Client: The target is an Hpt domain-containing protein from Parvularcula.

Target sequence: MTDQAIDFDHLDRYVAGDAALRDEVLTIFEGQVARCLRLLNPEGPNEEWRSIAHALKGASRGIGAWTVGAYCERAEKMTGTDEDVFEVRVALKEQIQSSVDEALTAIRELRRTA

Starting nanobody, numbered sequentially along the chain: QVKLEESGGGLVQAGGSLRLSCAASERTASKYDMAWFRQAPGAEREFVAVISASGRGTYYADSVKGRFTISRDNAKVTVYLQMNNLKREDTAVYFCAVLMPVHYYGGATLEYYWGQGTQVTVSS

The two are predicted to dock like this:
């Protein structure tokens, strides 16, 4: 198993090899992650934080961005009353952003060579 | 494969200080959260502290808050644990760990990769 940012074998199976549908799904993902990352607030209420991390997790796993999904799953669980939660959330948002950037780069490369 | 090498353990009197270091063999480790765990004789390995890849986020077990400080130097791919006001209950083997994504068919999980450990013994 390669450590690629997007599991394109998974994505191609999901869209049944339809390149136009694949491009549409990737475009939707790009919009979803942009909106969710703007809304993912480490200072926010637990349910808001959890809901957005959950949405990012689902969007990422849908296209085979497994690493993004793994960090989102960890973020989704970072709800509680511990005063240190904020610092952990900041760190998790940074990791999510970084792994999303790698996925977006993979999408750009796919589109350039397609 | 990332290899982790801990150092700085030893024997110290209660109330004393030690600084542990953990060097990673691969520069890629600087991209990931790194942590310290410890294991006392007959006990399960327990979380001590974690530091984010950027070095900005830290989190500590309640038992060490205010006494231990985790830090990192990404140029050296090294994480540190400054341990002050040591107590007998801090006696343990201290393990460095890096939290990395592990890909499997149809997904990924975050897993810790462990060092060999360094012994810290706190005497009365």
């Amino acid at each position: 198993m390669t450590d690629q940012a997007i599991d394109f074998d998974h994505l191609d199976r999901y869209v049944a090899g339809d390149a136009a549908l694949r491009d549409e799904v990737l475009t939707i993902f790009e919009g979803q992650v942009a909106r969710c990352l703007r809304l993912l607030n480490p200072e926010g209420p637990n349910e808001e934080w959890r809901s957005i991390a959950h949405a990012l997790k689902g969007a990422s796993r849908g296209i085979g961005a497994w690493t993004v999904g793994a960090y989102c799953e960890r973020a989704e669980k970072m709800t509680g009353t511990d005063e240190d939660v904020f610092e952990v959330r900041v760190a998790l948002k940074e990791q999510i952003q970084s792994s999303v950037d790698e996925a977006l780069t993979a999408i750009r490369e796919l589109r350039r060579t397609a | 494969q990332v290899k982790l090498e801990e150092s700085g353990g030893g024997l110290v009197q209660a109330g004393g200080s030690l600084r542990l270091s953990c060097a990673a063999s691969e520069r890629t480790a600087s991209k990931y959260d790194m942590a310290w765990f410890r294991q006392a004789p007959g006990a399960e390995r327990e979380f001590v502290a974690v530091i984010s890849a950027s070095g900005r986020g830290t989190y500590y077990a309640d038992s060490v808050k205010g006494r231990f400080t985790i830090s990192r130097d990404n140029a050296k791919v090294t994480v540190y644990l400054q341990m002050n006001n040591l107590k007998r209950e801090d006696t343990a083997v201290y393990f460095c760990a890096v939290l990395m994504p592990v890909h499997y068919y149809g997904g990924a999980t975050l897993e810790y990769y462990w060092g060999q450990g360094t012994q810290v013994t706190v005497s009365s």

Consultant: Every structure here is computed, and each verdict on binding rests on those models, not on measurement.

Client: For the first trial, is binding lost with valine in place of the binder's Tyr59?

Consultant: Yes, predicted binding declines sharply. The CDR2 tyrosine rests against the target's Asp84 and Val88, while the valine variant has no reliable pose. Losing the ring may matter, but that is uncertain.

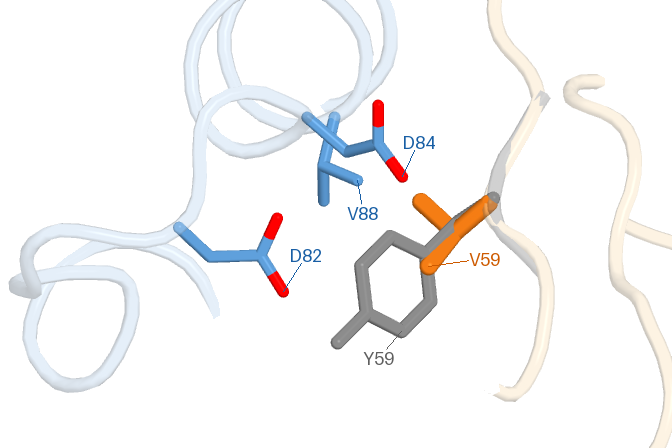
Valine in place of Tyr59, overlaid on the earlier pose near target Asp82, Asp84 and Val88, with the old side chain gray, the new orange and target residues blue. These views use one predicted model apiece and draw its polar contacts as dashes; only those that persist from model to model count as bonds in the text.

Client: Tell me if arginine in place of Thr109 compromises binding.

Consultant: It doesn't; it greatly strengthens predicted binding, giving a new best design so far. Both residues at this CDR3 position only graze the target's Ala70, so the contacts don't explain the gain.

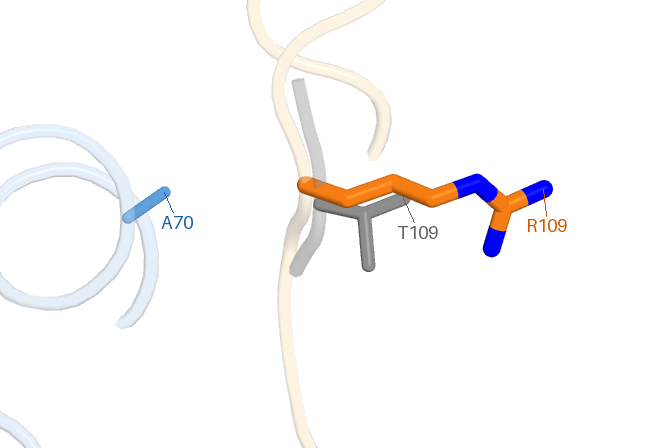
Arginine in place of Thr109, beside target Ala70.

Client: Is phenylalanine in place of Tyr59 worth synthesizing for tighter binding?

Consultant: Probably not; predicted binding looks unchanged from the best design so far. Phenylalanine lies against the target's Asp84 and Val88 just as tyrosine does, suggesting that the hydroxyl adds little. Tyrosine stays.

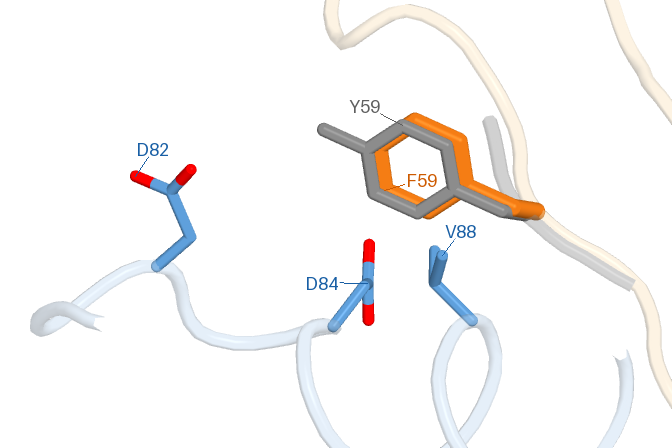
Phenylalanine in place of Tyr59, with target Asp82, Asp84 and Val88.

Client: With alanine in place of Gly106, would the binder lose grip?

Consultant: Yes, its modelled grip loosens, so glycine stays. Either residue just brushes the target's Trp66. Glycine permits backbone angles that other residues resist, and this part of CDR3 may need that freedom.

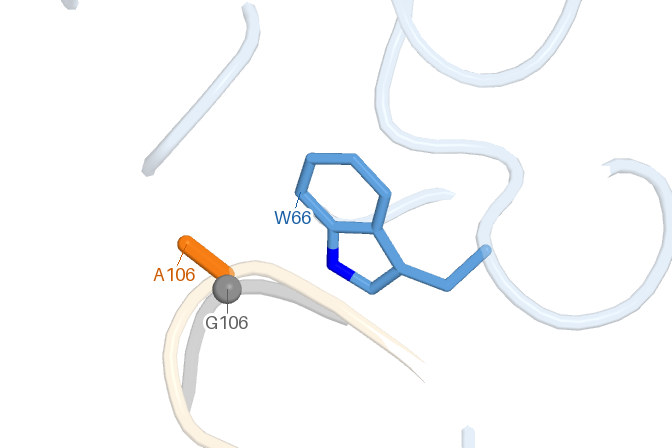
Alanine in place of Gly106, near target Trp66.

Client: Now that Arg109 is present, is valine in place of Tyr59 expected to enhance or reduce affinity?

Consultant: It is expected to enhance it, and this becomes the best design so far. Valine keeps the contact with the target's Asp84 and trades Val88 for Glu87, while the binder's framework Lys65 gains a salt bridge to target Glu83. A smaller side chain may let this acidic patch settle closer. The same swap fared badly without Arg109, so the ring isn't essential, and the result seems to depend on the rest of the binder.

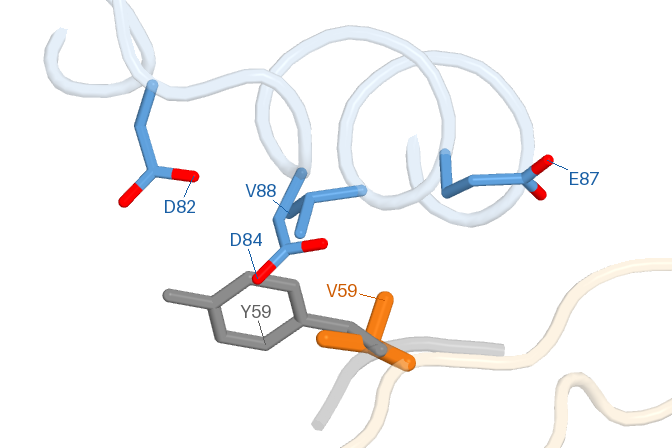
Valine in place of Tyr59, with target Asp82, Asp84, Glu87 and Val88.

Client: Is binding lost with arginine in place of Pro101?

Consultant: Yes, predicted binding falls steeply, and proline stays. This CDR3 proline sits against the target's Thr67. With arginine, the binder docks differently and the new side chain forms a salt bridge with target Asp23. That pairing apparently cannot replace a compact residue that may also stiffen the loop.

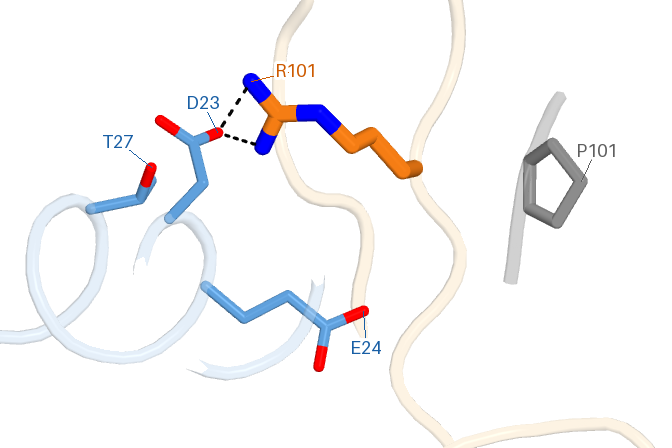
Arginine in place of Pro101, with the old binder overlaid on the new pose near target Asp23, Glu24 and Thr27.

Client: Tell me if tyrosine in place of Gly106 compromises binding.

Consultant: Yes, binding is compromised in the model, so the swap is dropped. Tyrosine adds a glancing touch on the target's Arg13 to the one on Trp66, but packs firmly on neither. As with alanine, the cost may lie in the loop's shape.

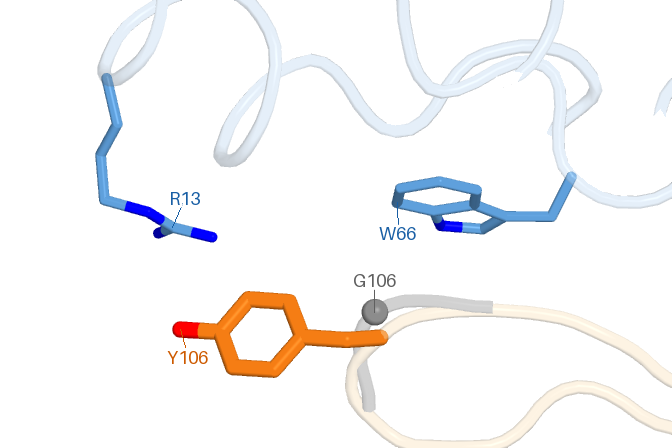
Tyrosine in place of Gly106, near target Arg13 and Trp66.

Client: Is asparagine in place of Arg56 worth making if I want tighter binding?

Consultant: Probably not; computed binding is about the same. The CDR2 arginine forms a salt bridge with the target's Glu94, whereas asparagine only skims Glu87 and Glu94. The bridge seems dispensable, perhaps because water competes for the charges, but arginine is kept.

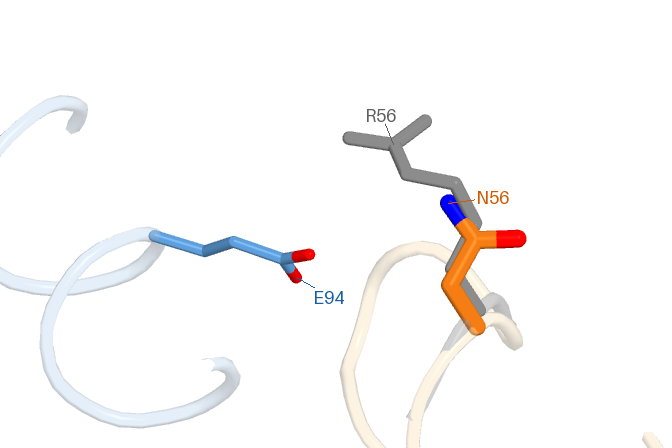
Asparagine in place of Arg56, near target Glu94.

Client: Would serine in place of Tyr32 loosen the binder's grip?

Consultant: Yes, its predicted grip loosens greatly, so tyrosine stays. In CDR1, it lightly touches the target's Tyr71 and Gln95; serine reaches only Gln95. The salt bridge from binder Lys65 to target Glu83 also disappears. Perhaps so short a side chain lets the binder shift.

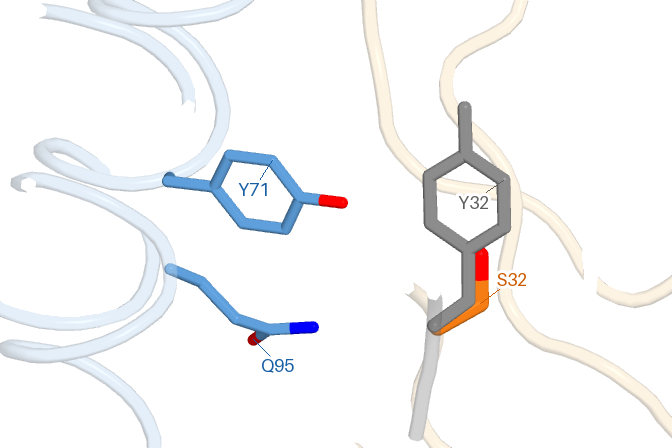
Serine in place of Tyr32, with target Tyr71 and Gln95.

Client: Is tyrosine in place of Lys31 expected to raise or lower affinity?

Consultant: It is expected to lower it, and lysine stays. Both make a backbone hydrogen bond from CDR1 to the target's Gln95. Tyrosine gives up the salt bridge with target Glu102 and leans on Met1 instead. A chain end is often mobile and may offer poor compensation.

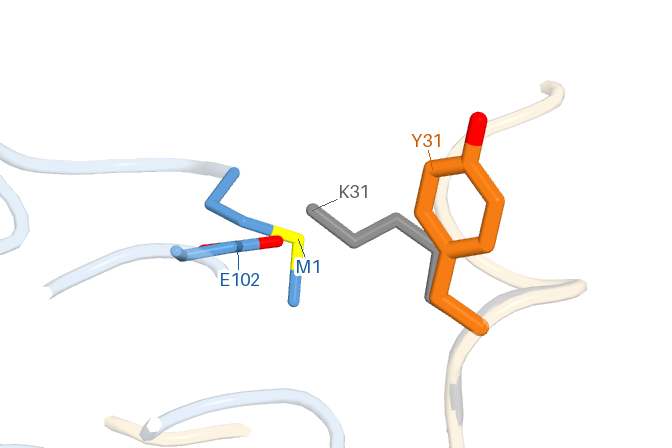
Tyrosine in place of Lys31, with target Met1 and Glu102.

Client: Is binding lost with valine in place of Gly106?

Consultant: Yes, predicted binding drops heavily, and the swap is discarded. Glycine's faint contact with the target's Trp66 gives way to a complex with no dependable pose. Valine branches next to the backbone, which could be especially awkward in a loop that favors glycine.

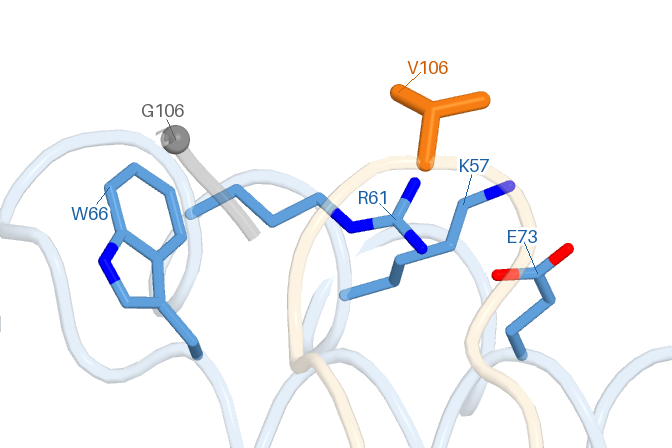
Valine in place of Gly106, overlaid on the earlier pose near target Lys57, Arg61, Trp66 and Glu73.

Client: Tell me if tyrosine in place of Ala108 compromises binding.

Consultant: Yes, severely, according to the prediction, so alanine stays. Its methyl group in CDR3 nestles against the target's Trp66. With tyrosine, the binder adopts another pose, where the new residue hydrogen-bonds to target Glu47 and lies against Arg50 and Thr79. The original site probably lacks room for a ring.

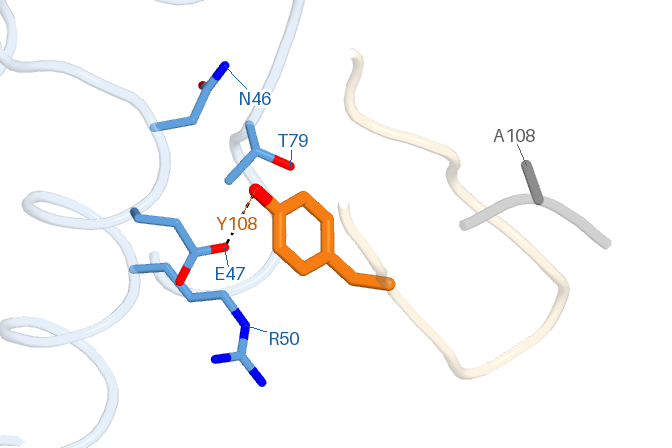
Tyrosine in place of Ala108, with the old binder overlaid on the new pose near target Asn46, Glu47, Arg50 and Thr79.

Client: Is alanine in place of Gly57 worth synthesizing for tighter binding?

Consultant: Yes, likely worth it: predicted binding improves, making this the best design so far. The CDR2 glycine hardly touches the target's Glu87, while alanine packs against Val90 on the same helix. The added methyl plausibly fills a small gap beside that hydrophobic side chain.

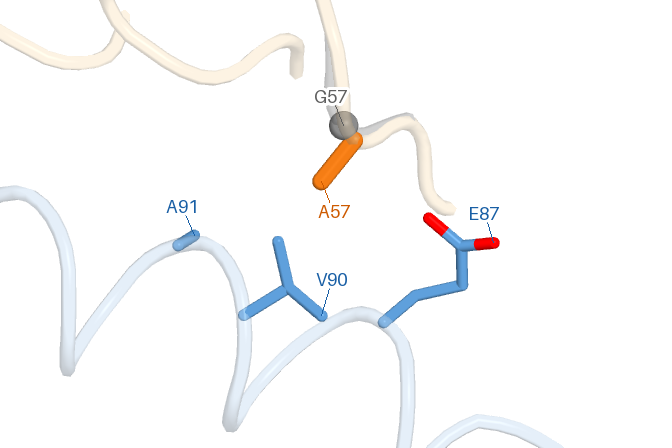
Alanine in place of Gly57, with target Glu87, Val90 and Ala91.

Client: With asparagine in place of His103, would the binder lose grip?

Consultant: Yes, its modelled grip weakens, so histidine stays. This CDR3 ring presses against the target's Asp3 and Trp66 and hydrogen-bonds to Thr67. Asparagine only grazes Asp3, Gln4 and Thr67. Polarity alone seems insufficient without the ring's reach and flat surface.

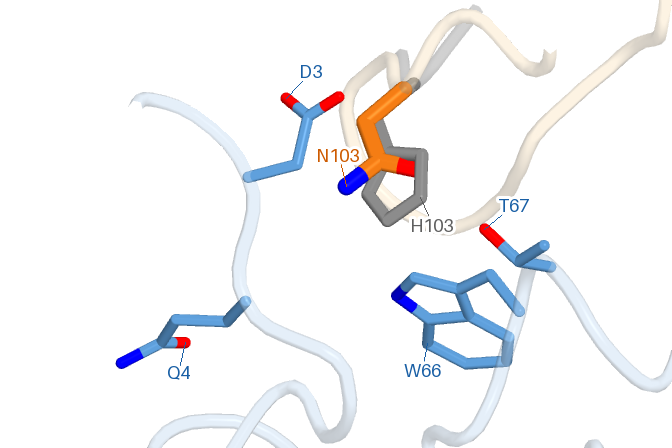
Asparagine in place of His103, with target Asp3, Gln4, Trp66 and Thr67.

Client: Is proline in place of Arg56 expected to enhance or reduce affinity?

Consultant: It is expected to do neither, and arginine remains. Proline loses the salt bridge to the target's Glu94 and just brushes Glu87. Binder Ser54 gains a backbone hydrogen bond to Glu94, while binder Asp33 loses its bond to target Gln95. These changes may offset each other, and position 56 again looks tolerant.

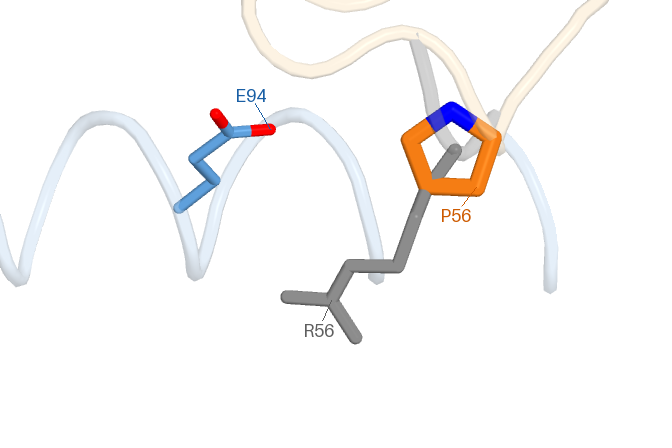
Proline in place of Arg56, near target Glu94.

Client: Now that Ala57 is present, is binding lost with valine in place of Gly106?

Consultant: Yes, predicted binding again declines sharply, and glycine stays. Where glycine skims the target's Trp66, valine leaves no trustworthy pose to inspect. The gain in CDR2 apparently does not relieve the difficulty in CDR3.

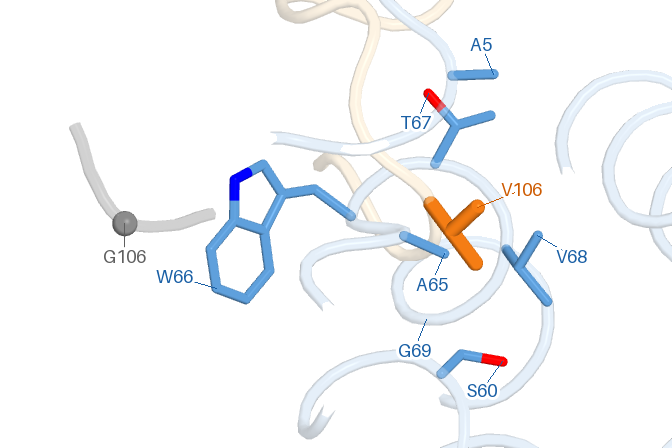
Valine in place of Gly106, overlaid on the earlier pose near target Ala5, Ser60 and the stretch from Ala65 to Gly69.

Client: Tell me if phenylalanine in place of Tyr105 compromises binding.

Consultant: No, predicted binding is intact, though no better, so tyrosine is kept. It makes only a marginal contact from CDR3 to the target's Arg13, and phenylalanine makes no consistent contact. The hydroxyl appears to contribute little.

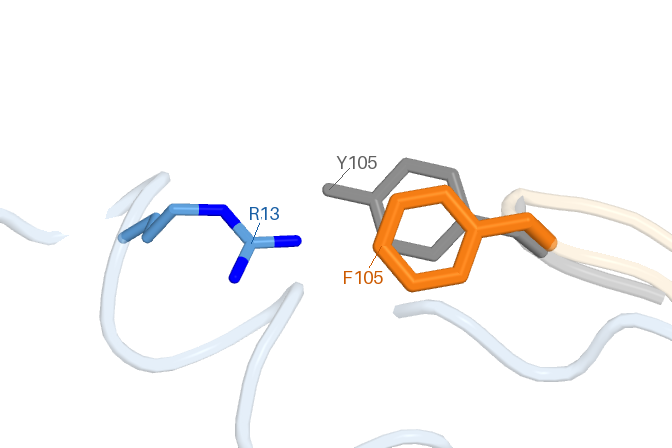
Phenylalanine in place of Tyr105, near target Arg13.

Client: Is lysine in place of Tyr32 worth making for tighter binding?

Consultant: Probably not; modelled binding looks unchanged, and tyrosine stays. Lysine keeps the light touches on the target's Tyr71 and Gln95. Binder Ser54 gains a backbone hydrogen bond to target Glu94, while binder Lys31 loses its salt bridge to Glu102 and binder Asp33 its bond to Gln95. Given the serine result, length may matter more than aromaticity here. The Lys31 bridge can also go without a net cost, so its loss may not fully explain the tyrosine result at 31.

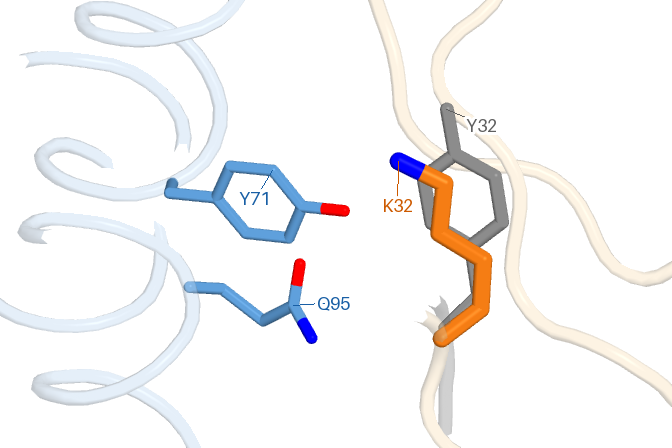
Lysine in place of Tyr32, with target Tyr71 and Gln95.

Client: Would glycine in place of Asp33 loosen the binder's grip?

Consultant: Yes, its predicted grip loosens greatly, so aspartate stays. It hydrogen-bonds from CDR1 to the target's Gln95, whereas the glycine variant docks differently, with residue 33 just skimming target Glu87. Other variants lose that bond without a net penalty, so the missing side chain or a floppier backbone may matter more.

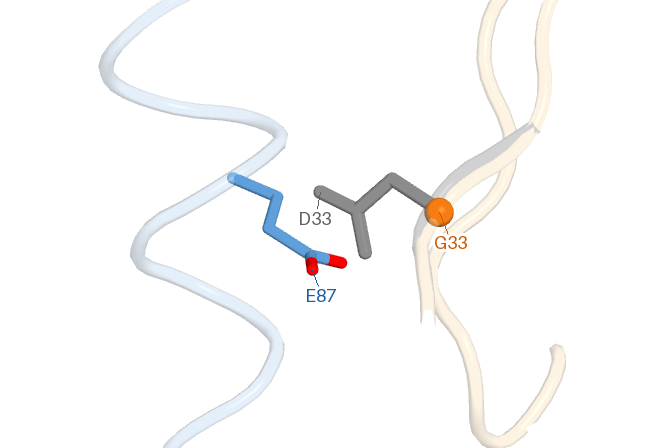
Glycine in place of Asp33, with the old binder overlaid on the new pose near target Glu87.

Client: Which design is best overall?

Consultant: The one with arginine in place of Thr109, valine in place of Tyr59 and alanine in place of Gly57. It is predicted to bind far better than the start, with a confidently modelled interface.

Final sequence: QVKLEESGGGLVQAGGSLRLSCAASERTASKYDMAWFRQAPGAEREFVAVISASGRATVYADSVKGRFTISRDNAKVTVYLQMNNLKREDTAVYFCAVLMPVHYYGGARLEYYWGQGTQVTVSS

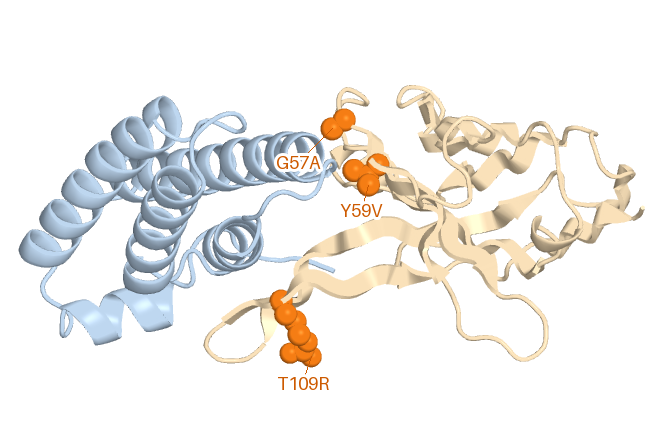
The final complex, with the target pale blue, the binder pale orange and side chains that differ from the start as orange spheres.

Client: What does this target want from a binder?

Consultant: The predictions favor a close fit from CDR3: compact Pro101 against target Thr67, the hydrogen-bonding His103 ring by target Trp66 and Thr67, and small Ala108 against Trp66. Binder Leu110, never varied, covers target Ala70, Tyr71 and Arg74. Position 106 favors glycine, and 109 favors arginine over threonine for reasons the contacts don't reveal.

Along the target helix from Asp84 to Glu102, they favor small hydrophobic side chains in CDR2, with Ala57 on target Val90 and, provided Arg109 is present, Val59 on target Asp84. The binder's Lys65 pairs with target Glu83 and Asp84. In CDR1, they favor Lys31 near target Glu102, a long side chain at 32 and Asp33 facing target Gln95. Binder positions 56 and 105 tolerate the swaps tried.

The predictions argue against bulk at binder positions 101 and 108, side chains at 106, tyrosine at 31, and trimming residues 32, 33 or 103.